# A small helical binder on a plant helical repeat domain

Our target was a tetratricopeptide-like helical domain from a flowering plant, possibly one part of a larger protein.

The target sequence: MIGVTSKQNQAIEEEEDGSDLMKQATEAVDDLYRIRDTYFPSDANDKINKLQSQSQIALNLLDSVPPEERKLATQRATYEYLRGKILDVFPEYSKKAEDHLSKAVKLNPSLADAWLCLGNCIWKKGDLPATRNCFTLALSKGPNKRILSQLSMLERRMAQGKKHYLLSKMPFSSLRFG

The site spanned several of the target's helices, the loops between them and the tail of the chain. Against it we had a binder of 74 residues in three helices.

The starting binder: MSEEYLELLKDVFEEIFEILPELGIELSEEQKRRIKEAYKKYSPFVEILIRTDEEFEALVDNFIEEVKEIIKSN

In silico complex, binder last:
Amino acid sequence: MIGVTSKQNQAIEEEEDGSDLMKQATEAVDDLYRIRDTYFPSDANDKINKLQSQSQIALNLLDSVPPEERKLATQRATYEYLRGKILDVFPEYSKKAEDHLSKAVKLNPSLADAWLCLGNCIWKKGDLPATRNCFTLALSKGPNKRILSQLSMLERRMAQGKKHYLLSKMPFSSLRFG
Amino acid sequence: MSEEYLELLKDVFEEIFEILPELGIELSEEQKRRIKEAYKKYSPFVEILIRTDEEFEALVDNFIEEVKEIIKSN
């Protein structure tokens, strides 16, 4: 129905400028990845459906950002990064995600988060040396514990070949609470 | 790749039953059943949705938090 959709879209447009929409898109992408990492319902299809619906909400917000808020190279880089990150939330490798993330790092090579996300995307297609290059470039933009953690995971996997020992990293000492 | 993660999750599950007696924790039969149910809850996610080490670690963190709650509930 035109009225319901128009009212919600009109209310969003009336209350926000373009920088607020980019902030909302960023928050929606953060929420999307929080769901990926923490939402484990009894039926796995419910998680798939939730990721699909939340990714569409994030894409709709991003599509609502006016062109004037995407003219500067740094603004365009953030836009491309967010789009690629939304597309990369699913388990399968996405060439479209890689293309957007590659564009983001070309537009703003200092955007560490885009290098990190590009590395994660490339990891899914199995190119571990290229993944390492992306993480190394992300880390070169400054100290960052999350990037260090990702690089450590990758280095461990590369050193182990076919098998990866994740169990030695599990905090089993936290099971001592009684 | 999903086979590797499934083996790792099984190893985590089995290690819970090896480690807890060493910590002086004795599980009731109901707690054992609930932990097995939690393991069965998470196994399909590994097969369907987990493709990276980052995703697997997040899943295991959630599984371990459920186990900790089960242990505390008795």
């Amino acid at each position: 129905m035109i009225g319901v959709t128009s009212k919600q879209n009109q209310a969003i447009e009336e209350e926000e400028d373009g920088s607020d929409l980019m902030k909302q898109a960023t928050e929606a992408v953060d929420d999307l990845y929080r769901i990926r990492d923490t939402y484990f319902p009894s039926d796995a299809n419910d998680k798939i459906n939730k990721l699909q619906s939340q990714s569409q909400i994030a894409l709709n917000l991003l599509d609502s950002v006016p062109p004037e808020e995407r003219k500067l190279a740094t603004q365009r880089a953030t836009y491309e990064y967010l789009r690629g990150k939304i597309l990369d939330v699913f388990p399968e490798y996405s060439k479209k995600a890689e293309d957007h993330l590659s564009k983001a790092v070309k537009l703003n090579p200092s955007l560490a988060d885009a290098w990190l996300c590009l590395g994660n995307c490339i990891w899914k297609k199995g190119d571990l040396p290229a993944t390492r290059n992306c993480f190394t470039l992300a880390l070169s933009k400054g100290p960052n514990k999350r990037i260090l953690s990702q690089l450590s995971m990758l280095e461990r996997r590369m050193a182990q070949g076919k098998k990866h020992y994740l169990l030695s990293k599990m905090p089993f000492s936290s099971l001592r609470f009684g | 790749m999903s086979e590797e993660y499934l083996e790792l999750l099984k190893d985590v599950f089995e290690e819970i039953f090896e480690i807890l007696p060493e910590l002086g924790i004795e599980l009731s039969e109901e707690q054992k059943r609930r932990i097995k149910e939690a393991y069965k809850k998470y196994s399909p996610f590994v097969e369907i949705l987990i493709r990276t080490d980052e995703e697997f670690e997040a899943l295991v963190d959630n599984f371990i938090e459920e186990v900790k709650e089960i242990i505390k509930s008795n």

Every structure and every shift in binding here came from calculation, with nothing measured at the bench. A script chose the substitutions, and each variant was compared with the best design up to that point, which I'll call the template.

## The second helix and its surroundings

We began with Y42→V, in the binder's second helix, where the tyrosine lay against F40 in a target loop. Of the two designs, the better predicted binder was the template, by a wide margin. The variant could not be placed on the target with any confidence. Valine is short and a poor helix former, so it may have lost the reach to F40, weakened the helix, or both.

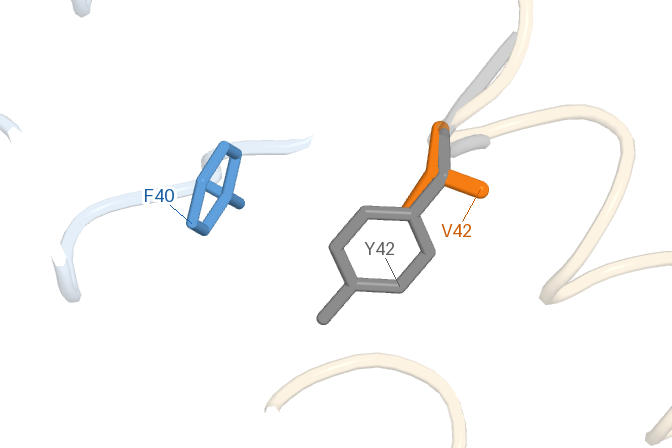
Y42→V is drawn in the template's pose near target F40, with the old side chain gray, the new one orange and target residues blue. Only one of the repeated predictions is pictured each time, with dashes for its possible hydrogen bonds; the description keeps to bonds found in a majority of the models.

One turn along came F45→D. This binder ring rested on target F40, P41, A44 and K47. With the substitution applied, predicted binding went down sharply, and no reliable binding arrangement emerged. Aspartate probably gave up too much nonpolar surface while putting a charge where shedding water would be costly.

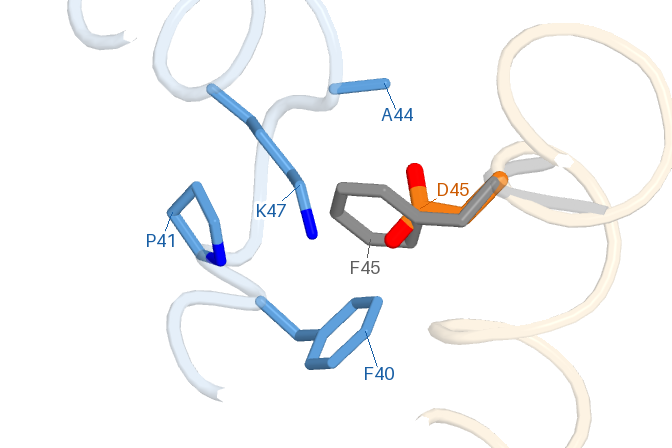
F45→D is drawn in the template's pose beside target F40, P41, A44 and K47.

Next was E55→K, in the neighboring third helix, where the glutamate only grazed target R36. Predicted affinity fell steeply, and the variant's position on the target was uncertain. So light a contact hardly explains that, but a positive lysine may have been repelled by the arginine.

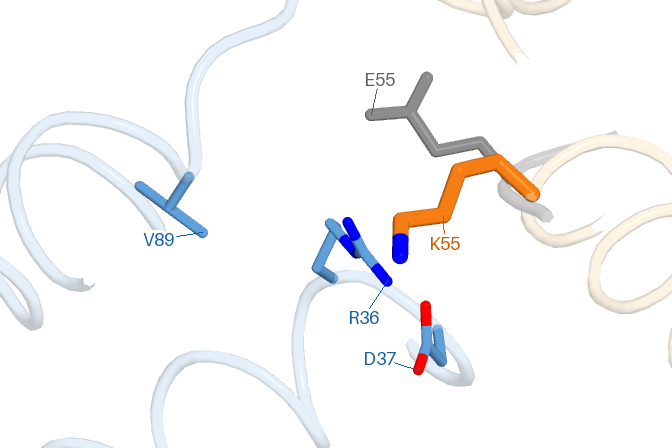
E55→K is drawn in the template's pose with target R36, D37 and V89.

Back in the second helix, I48→L replaced a binder isoleucine that brushed A44 and the target's own I48. The modelled interface was likely better than the template's, and this variant became the new template. The leucine made only glancing contact with target A44 and P91. Those contacts say little about the gain, which may have come from leucine's greater preference for helices.

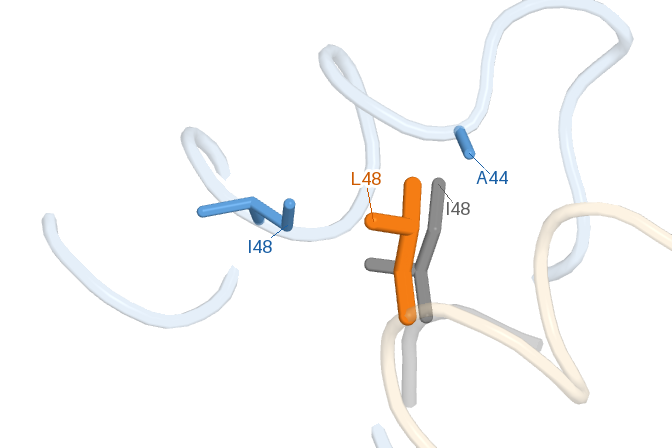
Binder I48→L is shown with target A44 and I48.

## The flanks and center of the interface

In the binder's first helix, I19→K changed a residue packed against F172, near the target's tail. The variant showed better predicted binding, so the lysine was carried forward. It still touched F172, and farther off, binder D53 picked up contact with target M153. One plausible reading is that lysine's carbon chain served the ring while its charged tip suited the water nearby.

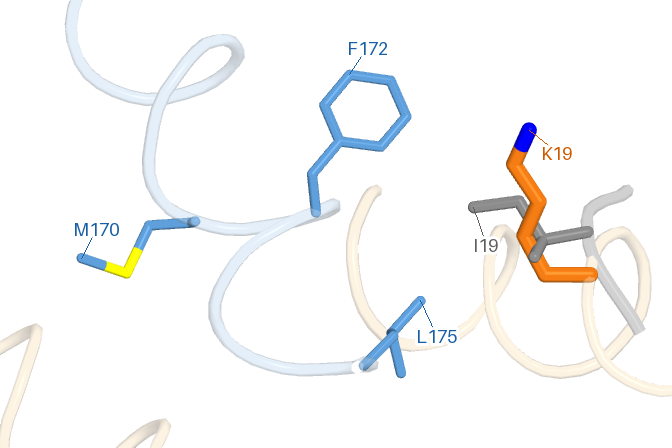
I19→K is shown with target M170, F172 and L175.

Then came D53→P + E57→Q, at the start of the third helix. Binder D53 lay against target W123, M153 and Y165 and formed a salt bridge with R157, while E57 touched M153 and paired with K169. Between template and variant, the better predicted binder was the variant, which took over as template.

P53 kept W123 and M153, Q57 just reached target K169 and P171, and the backbone of binder R51 gained a hydrogen bond to W123. So the prediction improved even as salt bridges disappeared. Proline often fits the first turn of a helix and may have steadied this corner, but we can't divide the credit between the substitutions.

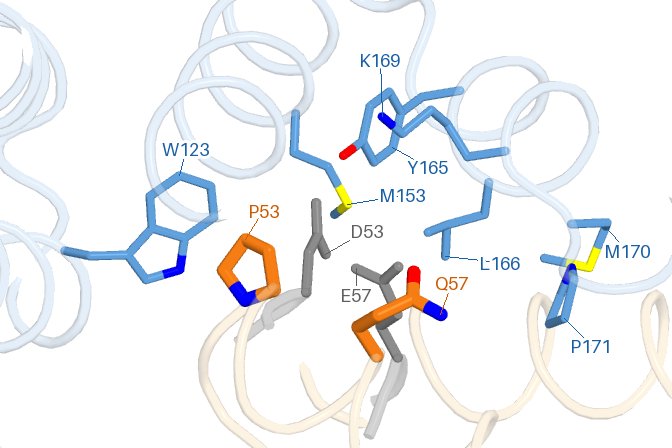
D53→P + E57→Q is shown with target W123, M153, Y165, L166, K169, M170 and P171.

F45→Y returned to the binder ring that sat on target F40, P41, A44 and K47. With the hydroxyl added, predicted binding stayed flat, and we kept phenylalanine. The tyrosine packed on F40, A44 and K47 and hydrogen-bonded to the backbone of P41. Elsewhere, binder E55 gained a salt bridge to target R36, and binder I16 lost target F172. Set beside the aspartate result, this suggested that the ring was what mattered.

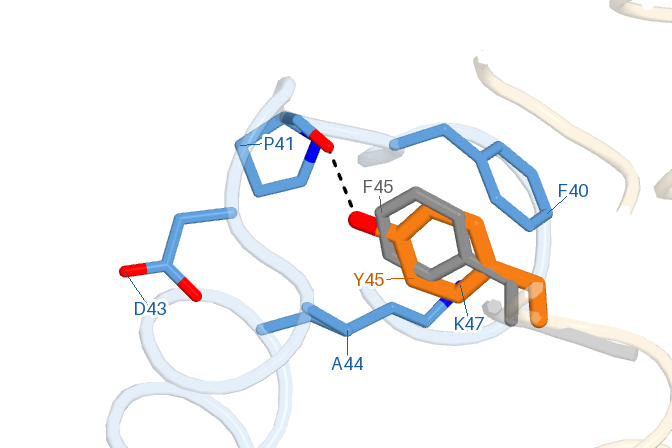
F45→Y is shown with target F40, P41, D43, A44 and K47.

A58→L + V60→Y enlarged two third-helix residues, the alanine against target D37 and the valine against target P171. Predicted affinity fell far below the template's. L58 still met D37 and Y60 lay on target M170, but binder R51 lost its hydrogen bond to W123 and binder E55 lost R36. Added bulk may have pushed the helix out of its seat, though either substitution could have been responsible.

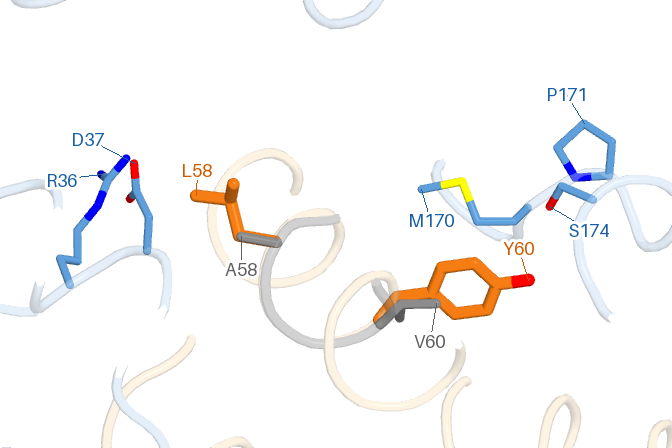
A58→L + V60→Y is shown with target R36, D37, M170, P171 and S174.

## The target's tail and the rim of the site

E15→Q removed a charge from a first-helix residue that leaned on target F172. The modelled interface was likely on a par with the template's, so glutamate stayed. Glutamine made the same contact, which suggested that the ring needed no negative charge beside it.

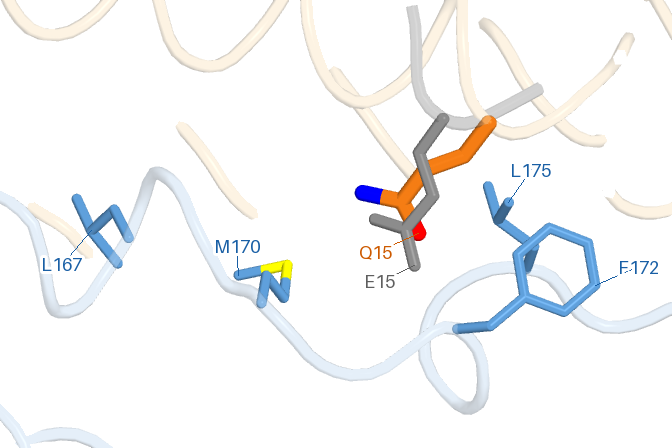
E15→Q is shown with target L167, M170, F172 and L175.

I71→V shortened a residue near the binder's C-terminus that had no lasting contact with the target. The variant showed essentially unchanged predicted binding and was set aside. Valine made no steady contact either, so the missing carbon presumably had little to do at the interface.

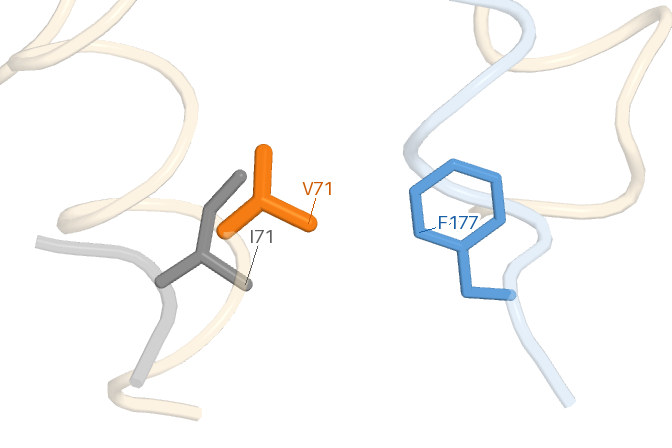
I71→V is shown with target F177.

I64→V made the same trim where the third helix packed on target P171, F172 and L175. Neither design was clearly the better predicted binder, and the template stood. Valine held on to L175 alone. Apparently this edge could give up some packing at little cost.

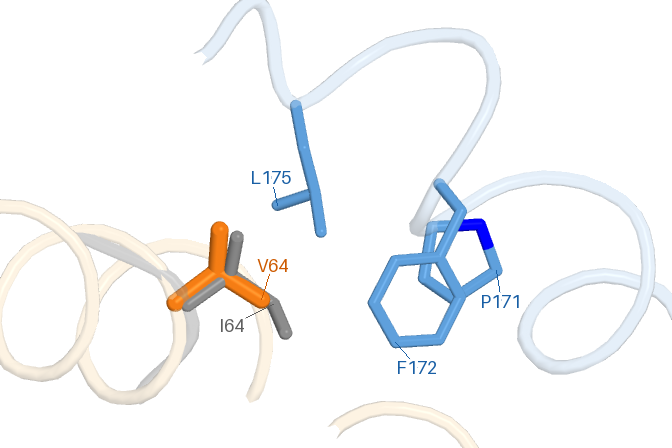
I64→V is shown with target P171, F172 and L175.

In E7→Q + A58→S, the binder's glutamate had a salt bridge with target K163, and its alanine rested on target D37. With both applied, predicted binding stayed about flat, and neither was kept. Q7 had no steady partner, S58 added a hydrogen bond to D37, and binder I16 slipped off target F172. A gain might have cancelled a loss, or each might have mattered little. At least in this pairing, a small polar side chain fitted at 58.

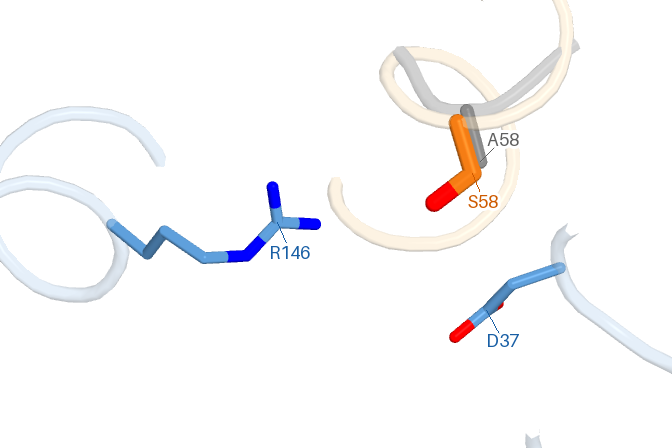
A58→S is shown with target D37 and R146.

N62→S + K72→N changed two residues of the third helix. The asparagine hydrogen-bonded to the backbone of target D37 and touched F40, while the lysine had no regular contact. Predicted affinity stayed level, leaving the template in place. S62 kept F40 without the hydrogen bond, N72 remained free of the target, and binder E15 lost target F172. That hydrogen bond seemed dispensable, perhaps because water could replace it.

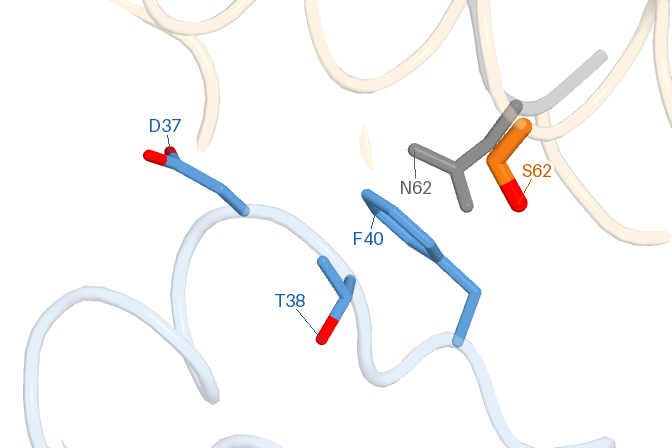
N62→S is shown with target D37, T38 and F40.

L23→Q altered a first-helix leucine lying against target F177. The modelled interface was likely about equal to the template's, and we stayed with leucine. Glutamine hydrogen-bonded to the backbone of F177 instead, apparently an even trade for the packing.

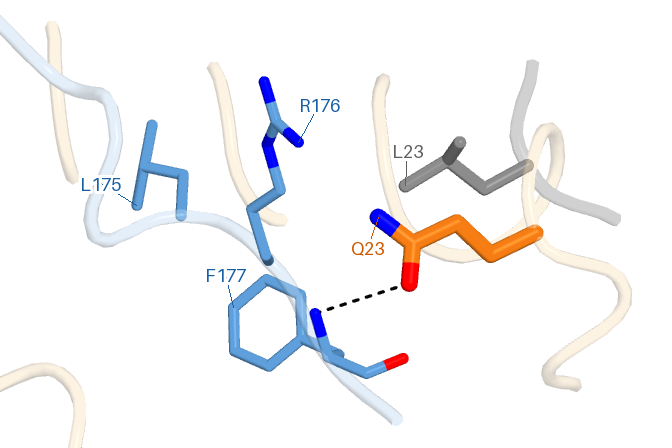
L23→Q is shown with target L175, R176 and F177.

## The polar pocket and the edges on either side

E54→F replaced a third-helix glutamate that formed salt bridges with target R36 and R146, hydrogen-bonded to N120 and touched Q150. The variant showed poorer predicted binding and was dropped. The ring packed on L116, N120, R146 and Q150, but the polar bonds were gone. Filling this pocket probably could not make up for leaving its arginines without their partner.

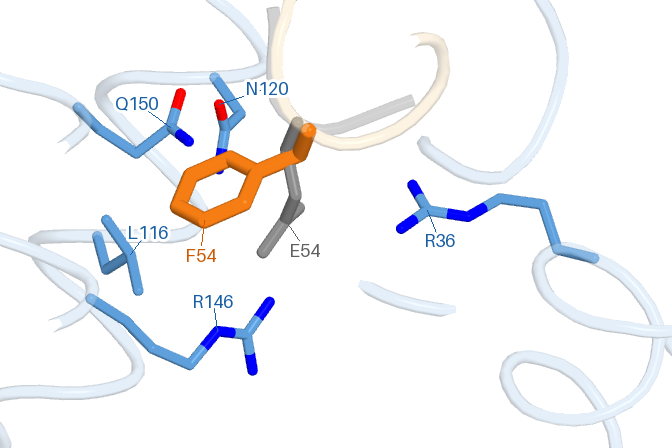
E54→F is shown with target R36, L116, N120, R146 and Q150.

E15→R reversed the charge of the binder glutamate beside target F172. Neither this variant nor the template emerged as the better predicted binder, so the template remained. Arginine kept F172 and hydrogen-bonded to the backbone of target L167, while binder D11 and F56 gained contact with L167 and M170, respectively. With negative, neutral and positive residues faring alike, charge here seemed unimportant.

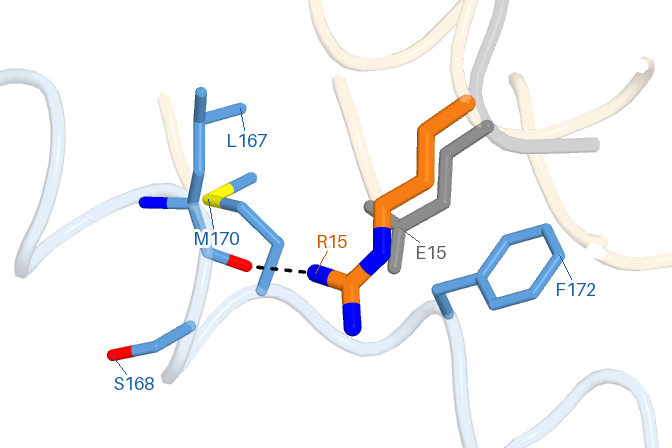
E15→R is shown with target L167, S168, M170 and F172.

L48→F enlarged the second-helix leucine that skimmed target A44 and P91. With the ring in place, predicted binding went down, and leucine was retained. F48 found no steady target contact. Binder K41 lost its hydrogen bond to the F40 backbone, L49 lost target K47, and I16 lost target F172. Given that leucine had also beaten isoleucine, shape probably counted here, and the ring may have disturbed how the helix sat.

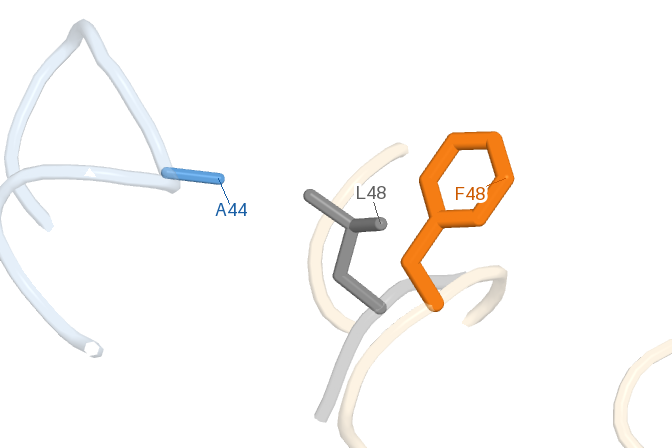
L48→F is shown with target A44.

## The interface as a whole

The best design carried I48→L + I19→K + D53→P + E57→Q. Its predicted binding was far better than the starting binder's, and its interface was modelled with confidence.

Its sequence: MSEEYLELLKDVFEEIFEKLPELGIELSEEQKRRIKEAYKKYSPFVELLIRTPEEFQALVDNFIEEVKEIIKSN

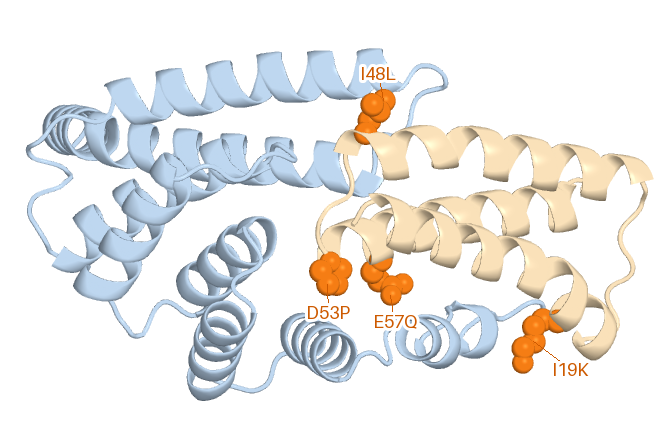
The final complex has the target in pale blue, the binder in pale orange and the side chains that differ from the start as orange spheres.

So what did this target want? The predictions favored aromatic side chains at binder positions 42 and 45, against the target's F40 loop, with phenylalanine or tyrosine serving at 45. They favored glutamate at 54 and 55, near target R36 and, for 54, R146. They also preferred leucine at binder 48, lysine at 19, and proline at 53, against target W123 and M153, together with glutamine at 57.

Binder positions 7, 15, 23, 62, 64, 71 and 72 accepted the substitutions tried, and extra hydrogen bonds alone were no guarantee of a predicted gain. The changes the predictions argued against were valine at 42, aspartate at 45, lysine at 55, phenylalanine at 48 or 54, and enlarging 58 and 60 together.